Q: The target is the bacterial Killer protein, with this sequence: MIKSLKHKGLEEFFNSGSTRGIQAAHANKLRMQLAALDTATVIEDMNIPGYRLHPLKGDRKGLWSITVNGNWRVTFEFTDGNVYIVNYEDYH

The starting antibody Fv, numbered sequentially along each chain, is: VH: QITLKESGPTLVKPTQTLTLTCTFSGFSLSSPRLMISWIRQPPGKALEWLALILKHTPDFNNPSLKSRLTVTKDTSKNQVVLTMTNMDPVDTATYYCARVEANIGLTYWGQGTLVTVSS VL: DIQMTQSPSSLSTSVGDRVTITCRASQGVDDFSAWYQQKPGKAPKLLIYEASNLQSGVASRFSGSGSGTDFTFTISSLQPEDVATYFCQQRDNYPFTFGQGTKLEIK

Computed backbone of the complex, before any changes:
């Protein structure tokens, strides 16, 4: 279950469906990714085709990443079936 | 050993509802990563992905068939059921169910069942 | 939807020849592509995943390459048992779409 989001636009999208704080072209994929995160019970539940789930390393150790599109990622912490600090990031 | 098998009618009349059952074995229902897909192939044509069924997350259906397509799970019978309304001759195809392994793909397929839609 | 366009649609060649089949995505899919082999009356069999990784139990004469929009599948030396139809698939974004197929025959 999603317990916290870091990105304010993504939080608004998750709570109300408003796309004004995210890229509108990502809305369909983000809706599915957030639904998957909200219902996942183990991290392997996020191992969905096209998401390219992987752990982050170094200064970002303890976070997971999934691909939205191109350079865009959703990152999150996963602990005991709950999801924290969900962020929506452009990787360059 | 992992097996999947499609079952249901082989002949359906136009406008009728098709119900196909995928019966699977060789993996645990307690597994957190149960992913099943429905795929069809019209004779001599390309494969068309129909649906992805996940244990703990919403099902994903092909948007082009969204209003006609329903997928359900029957955990007591190790079954996934495809329901497609308002069948038309263009829906004539071999229908497959397959187990999906993330980042790899459709790794175990049923043998398929040909469904003919004809008056 | 992301379209996957294969070329050629059919190919007739000799045992021992190198076979090349291409697939183009209508938009970038990174390396989220796969290749399947289908023999008449049989379900497809996965050969290549994530553009270039050989699935377990698949002969080493099969290979794949590419990223973005352009993908290539190669049989280094055609064998008689390789007569089949070959399909690419993108798995980057829903719905997961297949190419139209390439029928491979031996002269």
């Amino acid at each position: 279950m999603i317990k916290s989001l870091k990105h304010k636009g993504l939080e608004e999208f998750f709570n109300s469906g408003s796309t004004r704080g995210i890229q509108a072209a990502h809305a369909n994929k983000l809706r599915m990714q957030l639904a998957a995160l909200d219902t996942a019970t183990v991290i392997e539940d996020m191992n969905i085709p096209g998401y390219r789930l992987h752990p982050l390393k170094g200064d970002r150790k303890g976070l997971w990443s999934i691909t939205v599109n191109g350079n865009w990622r959703v990152t999150f912490e996963f602990t005991d079936g709950n999801v924290y600090i969900v962020n929506y990031e452009d990787y360059h | 050993q992992i097996t999947l098998k499609e079952s249901g009618p082989t002949l359906v009349k136009p406008t009728q509802t098709l119900t196909l059952t995928c019966t699977f074995s060789g993996f645990s229902l307690s597994s957190p990563r149960l992913m099943i897909s429905w795929i069809r192939q019209p004779p001599g044509k390309a494969l068309e992905w129909l649906a992805l069924i996940l244990k703990h997350t919403p099902d994903f259906n092909n948007p082009s068939l969204k209003s006609r397509l329903t997928v359900t799970k029957d955990t007591s019978k190790n079954q996934v059921v495809l329901t497609m309304t308002n069948m038309d001759p263009v829906d004539t195809a071999t229908y497959y169910c397959a187990r999906v392994e993330a980042n790899i793909g459709l790794t175990y397929w049923g043998q398929g069942t040909l469904v003919t839609v004809s008056s | 939807d992301i379209q996957m366009t294969q070329s050629p649609s059919s190919l007739s060649t000799s045992v021992g020849d190198r076979v090349t089949i291409t697939c183009r995505a209508s938009q970038g899919v990174d390396d989220f592509s796969a290749w399947y082999q289908q023999k008449p009356g049989k379900a497809p069999k996965l050969l290549i995943y994530e553009a270039s990784n050989l699935q377990s139990g698949v002969a080493s004469r099969f290979s794949g390459s590419g990223s973005g929009t352009d993908f290539t599948f190669t049989i280094s030396s055609l064998q008689p048992e390789d007569v089949a139809t070959y399909f690419c698939q993108q798995r980057d974004n829903y719905p997961f779409t297949f190419g139209q197929g390439t029928k491979l025959e031996i002269k």

A: All structures and binding outcomes discussed here are computed predictions rather than measurements.

Q: What does light-chain Arg91Ser, in CDR-L3, do?

A: It is predicted to boost binding and becomes the incumbent. The arginine only grazes target Pro49 and Gly50, whereas the serine forms a backbone-to-backbone hydrogen bond with Gly50, perhaps because the loop settles closer. Heavy-chain Pro32 also meets target Glu44 and light-chain Asn93 hydrogen-bonds to target Asn28, though light-chain Tyr94 leaves target Met32.

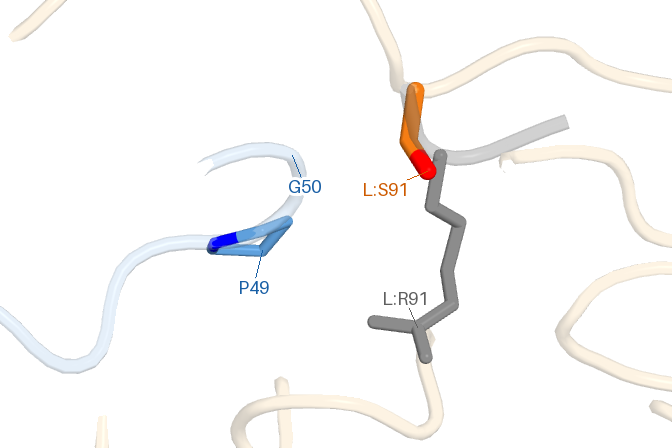
Light-chain Arg91Ser beside target Pro49 and Gly50, with the old side chain gray, the new one orange and target residues blue. Throughout, dashed lines are the polar contacts of just the one model drawn; some don't hold up in repeat predictions, and the text doesn't count them.

Q: How about light-chain Phe32Thr, in CDR-L1?

A: The calculation disfavors it. The phenylalanine ring lies against target Gly50 and Arg52, which the short threonine hardly reaches. The hydrogen bond from light-chain Asn93 to target Asn28 also disappears.

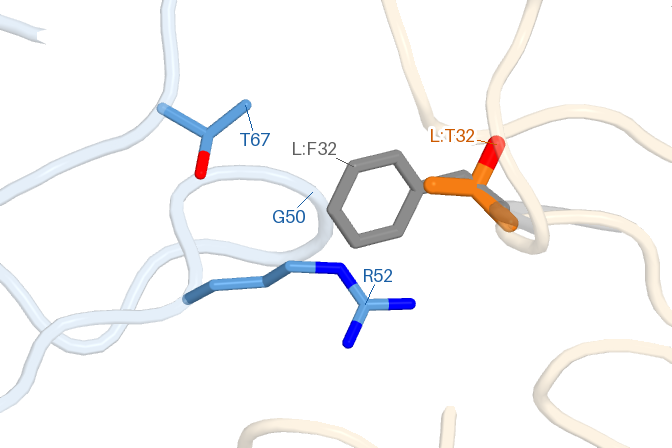
Light-chain Phe32Thr with target Gly50, Arg52 and Thr67.

Q: And a longer side chain, light-chain Phe32Met?

A: The predicted effect is negative, so phenylalanine stays. Methionine still covers target Gly50 and Arg52, but two hydrogen bonds go: heavy-chain His56 to target Thr41, and light-chain Ser91 to target Gly50. A flexible chain may brace the interface less well than a ring.

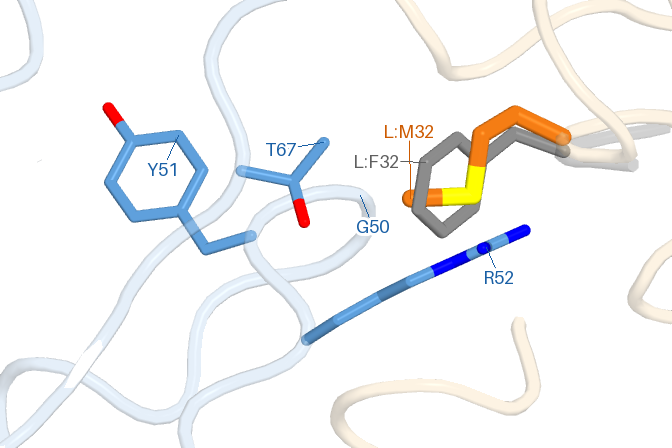
Light-chain Phe32Met with target Gly50, Tyr51, Arg52 and Thr67.

Q: What happens with light-chain Asp92Leu, in CDR-L3?

A: This mutant is favored by the calculation and takes over as incumbent. Aspartate makes a salt bridge with target Lys29 and a hydrogen bond to target Asn69. Leucine trades these for packing against Asn69, keeping the backbone hydrogen bond to Lys29. Heavy-chain Leu52 gains target Pro49, while the contacts gained with light-chain Arg91Ser drop away. Possibly the aspartate's polar bonds do not repay the cost of stripping water from its charge.

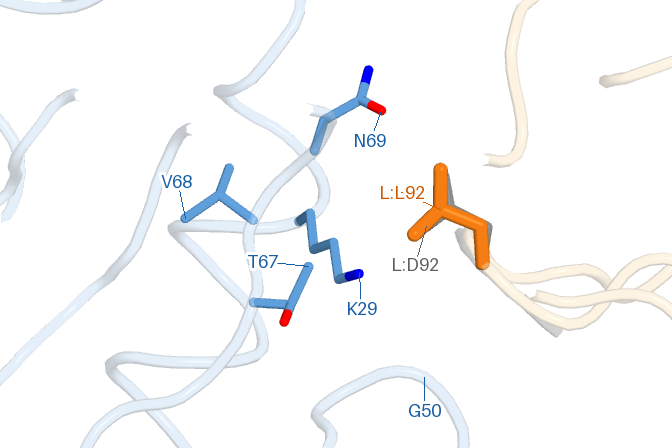
Light-chain Asp92Leu among target residues including Lys29 and Asn69.

Q: Where does light-chain Phe32Leu lead?

A: It is predicted to diminish binding sharply. In the incumbent, the ring spans target Gly50, Arg52 and Thr67. Leucine loses Thr67, although heavy-chain His56 gains a hydrogen bond to target Asp45. Hydrophobicity alone seems insufficient here.

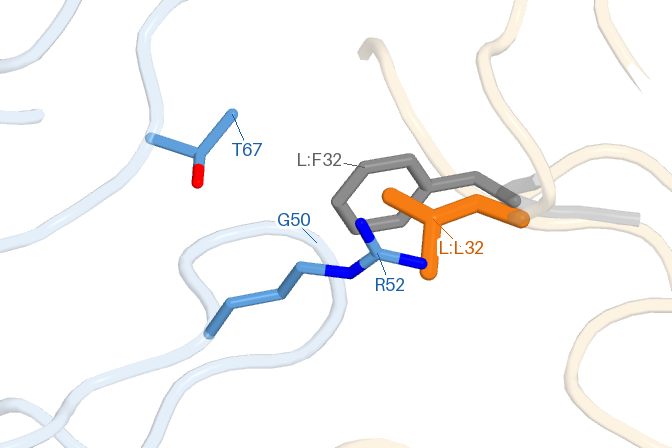
Light-chain Phe32Leu near target Gly50, Arg52 and Thr67.

Q: What about heavy-chain His56Tyr, in CDR-H2?

A: Predicted binding is essentially unchanged, and the incumbent stands. Histidine rests against target Asp45; tyrosine does too, adding a hydrogen bond to its backbone and reaching target Ala36. Heavy-chain Lys55 gains a salt bridge with Asp45 and heavy-chain Phe60 meets target Ile48, while heavy-chain Thr57 loses Ala36. The added contacts bring no evident advantage.

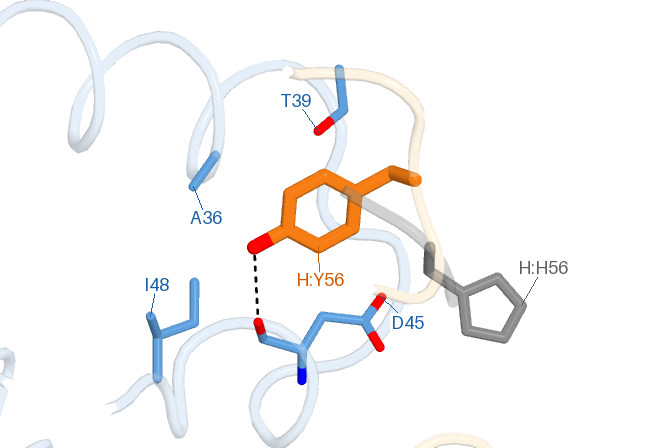
Heavy-chain His56Tyr with target Ala36, Thr39, Asp45 and Ile48.

Q: How does an acidic residue fare, as in light-chain Phe32Asp?

A: The calculation strongly disfavors it. Aspartate forms a salt bridge with target Arg52 but gives up the ring's packing, and light-chain Glu50 loses its own bridge to that arginine. The new pairing thus appears merely to replace an existing one. On the heavy chain, His56 gains target Thr39 and Thr57 loses target Ala36.

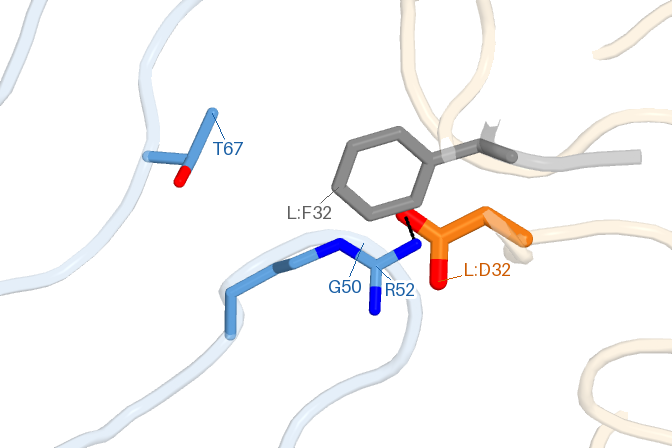
Light-chain Phe32Asp beside target Gly50, Arg52 and Thr67.

Q: What comes of light-chain Ser91Ile?

A: The predicted effect is neutral, so serine remains. In this incumbent serine only brushes target Pro49 and Gly50. Isoleucine restores the backbone hydrogen bond to Gly50, and heavy-chain Pro32 returns to target Glu44. That main-chain bond evidently does not require serine.

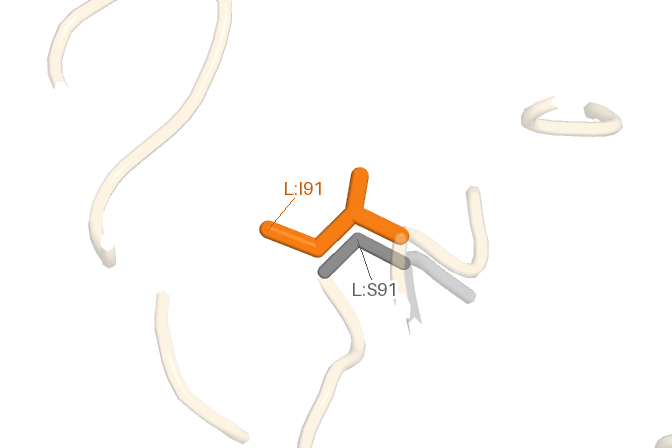
Light-chain Ser91Ile, with no target residue close enough to draw.

Q: Suppose heavy-chain Arg33Pro, in CDR-H1, is paired with light-chain Phe32Glu?

A: Together they are predicted to diminish binding greatly. The heavy-chain position swaps contact with target Glu44 for target Asn47, while the glutamate exchanges the ring's packing for a salt bridge with target Arg52. Heavy-chain Leu52 loses target Pro49, and heavy-chain Phe60 gains target Ile48. Losing the ring is a plausible cause, but this mutant cannot separate the two mutations.

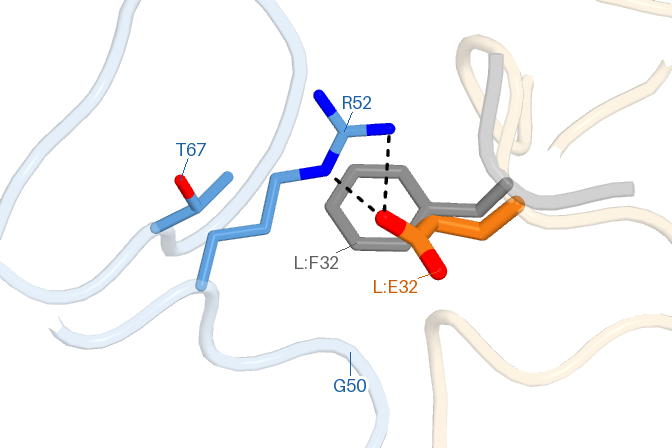
Light-chain Phe32Glu with target Gly50, Arg52 and Thr67.

Q: What does light-chain Phe32Met do on the present incumbent?

A: Again the calculation disfavors it. Methionine touches target Gly50, Arg52 and Thr67 just as phenylalanine does, so the contacts do not explain the result.

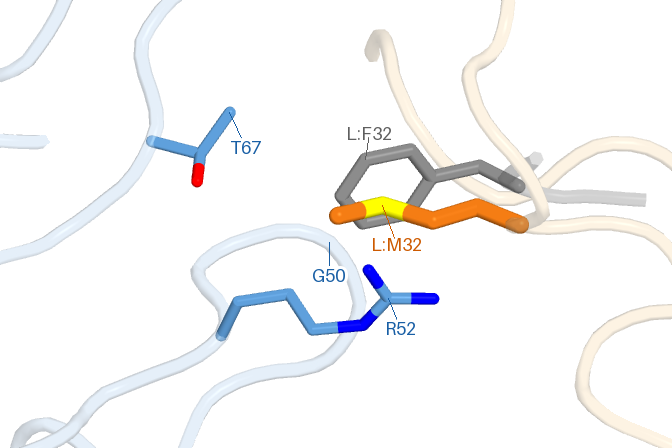
Light-chain Phe32Met near target Gly50, Arg52 and Thr67.

Q: And heavy-chain Pro58Gln, in CDR-H2?

A: It makes little predicted difference and is not kept. Proline sits against target Thr39, whereas glutamine merely skims target Ala35. This suggests the proline's contact is dispensable.

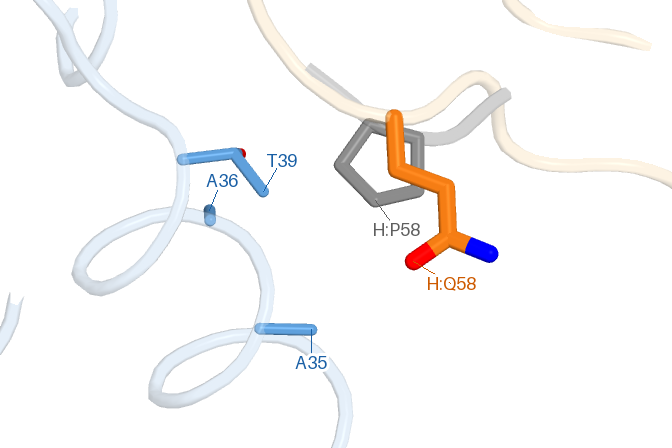
Heavy-chain Pro58Gln with target Ala35, Ala36 and Thr39.

Q: What about a basic residue, light-chain Phe32Arg?

A: The predicted effect is strongly negative. The new arginine touches target Arg52, bringing like charges together, and loses target Gly50 and Thr67. The salt bridge from light-chain Glu50 to Arg52 also breaks. Repulsion and lost packing probably outweigh the new contacts of heavy-chain Thr57 with target Asp45 and heavy-chain Phe60 with target Ile48.

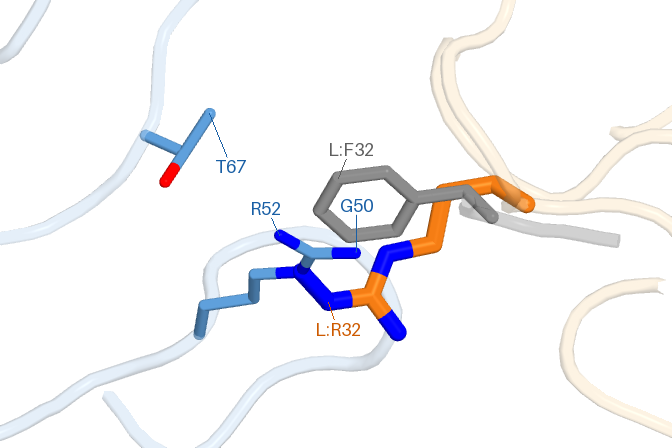
Light-chain Phe32Arg beside target Gly50, Arg52 and Thr67.

Q: How does heavy-chain Phe60Ile, in CDR-H2, turn out?

A: It is predicted to boost binding, giving a new incumbent. Both side chains lie against target Met32, so the contact stays hydrophobic. The gains appear elsewhere on the heavy chain: His56 hydrogen-bonds to target Asp45, Thr57 meets target Ala40, and Ala102 in CDR-H3 reaches target Pro49. The smaller residue may let these loops seat more closely.

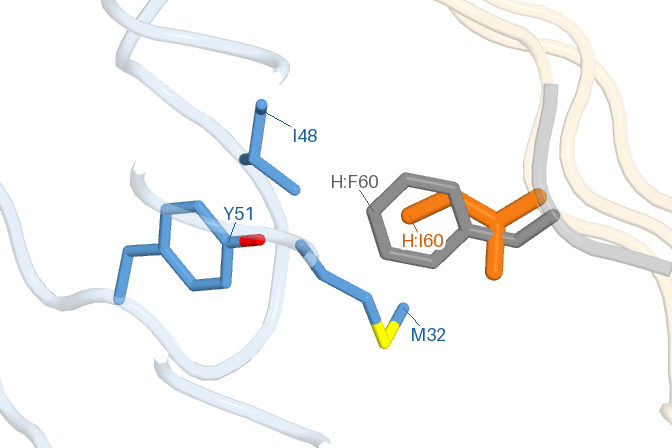
Heavy-chain Phe60Ile with target Met32, Ile48 and Tyr51.

Q: What of heavy-chain Met35Leu, in CDR-H1, together with light-chain Phe96Leu, in CDR-L3?

A: The pair is favored by the calculation, and both join the incumbent. The original residues each press against target Pro49. Heavy-chain Leu35 only grazes target Asn47 and Pro49, and light-chain Leu96 has no consistent target contact. However, heavy-chain His56, Thr57 and Ala102 gain packing against target Thr41, Thr39 and Ile48, respectively. Trimming near Pro49 may improve the surrounding fit, though neither mutation can be credited alone.

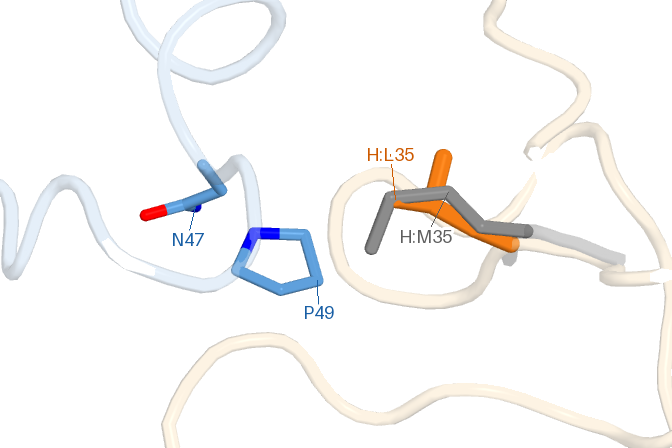
Heavy-chain Met35Leu near target Asn47 and Pro49.

Q: And light-chain Phe32Glu combined with Tyr94Trp in CDR-L3?

A: This mutant is heavily disfavored by the calculation. Glutamate touches target Arg52 and forms a salt bridge with it, but loses target Gly50 and Thr67. Tryptophan keeps the tyrosine's contact with target Met32 and its hydrogen bond to the backbone of target Pro49, and adds packing against target Ile48 and Pro49. Meanwhile heavy-chain Ala102 loses both of those residues, and heavy-chain Leu52 loses Pro49. The larger ring may crowd its neighbors, but its effect cannot be separated from the glutamate's.

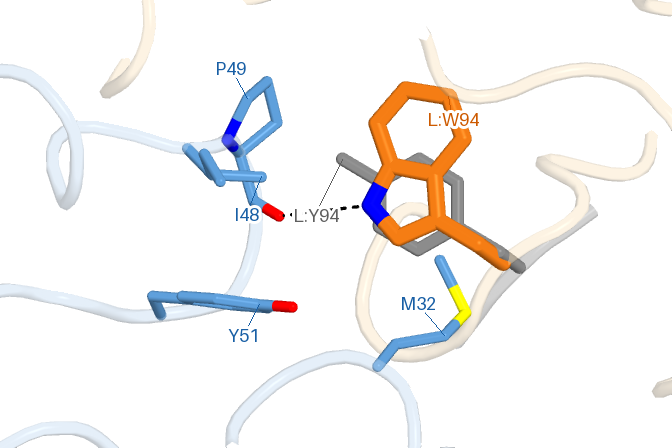
Light-chain Tyr94Trp with target Met32, Ile48, Pro49 and Tyr51.

Q: How does heavy-chain His56Tyr behave on this incumbent?

A: Here it is predicted to diminish binding, so histidine stays. Histidine now packs against and hydrogen-bonds to both target Thr41 and Asp45, while tyrosine retains only packing against Asp45. A previously neutral mutation seems to become costly once the histidine is more fully engaged.

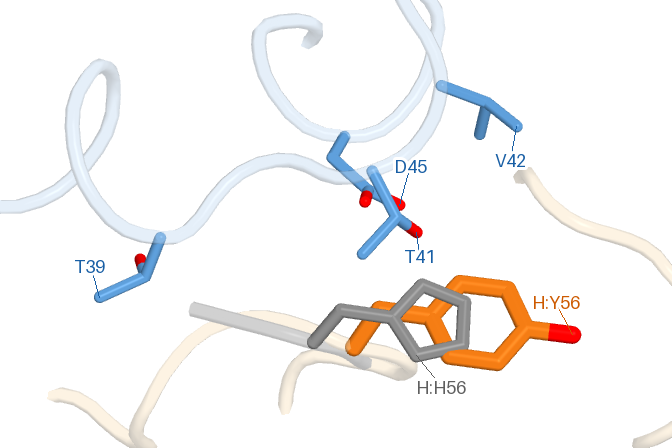
Heavy-chain His56Tyr with target Thr39, Thr41, Val42 and Asp45.

Q: Which design comes out best overall?

A: The one carrying heavy-chain Met35Leu and Phe60Ile with light-chain Arg91Ser, Asp92Leu and Phe96Leu. The calculation strongly favors it over the start and models its interface with confidence. Its sequence is: VH: QITLKESGPTLVKPTQTLTLTCTFSGFSLSSPRLLISWIRQPPGKALEWLALILKHTPDINNPSLKSRLTVTKDTSKNQVVLTMTNMDPVDTATYYCARVEANIGLTYWGQGTLVTVSS VL: DIQMTQSPSSLSTSVGDRVTITCRASQGVDDFSAWYQQKPGKAPKLLIYEASNLQSGVASRFSGSGSGTDFTFTISSLQPEDVATYFCQQSLNYPLTFGQGTKLEIK

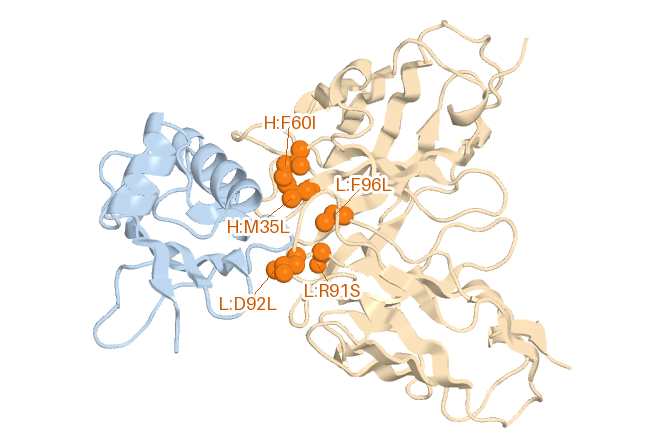
The final complex, with the target pale blue, the binder pale orange and side chains that differ from the start as orange spheres.

Q: So what does this target want from a binder?

A: Most clearly, the predictions favor phenylalanine at light-chain position 32, probably because its flat ring fits across target Gly50, Arg52 and Thr67. Acidic light-chain Asp31 and Glu50 supply the salt bridges to that arginine. In CDR-L3, they favor serine over arginine at 91, with isoleucine comparable, and leucine over aspartate at 92, beside target Asn69. Light-chain Tyr94 links target Met32 and the backbone of target Pro49.

On the heavy chain, they favor isoleucine at 60 against target Met32 and a hydrogen-bonding histidine at 56 for target Thr41 and Asp45. Nonpolar heavy-chain Leu52, Leu54 and Ala102 cover the patch formed by target Ile48 and Pro49, with leucines at heavy-chain 35 and light-chain 96 favored as a pair.

The predictions argue against trading the light-chain Phe32 ring for a small, aliphatic or charged residue, even one offering a salt bridge, and against assuming that a bulkier side chain with more contacts fits better.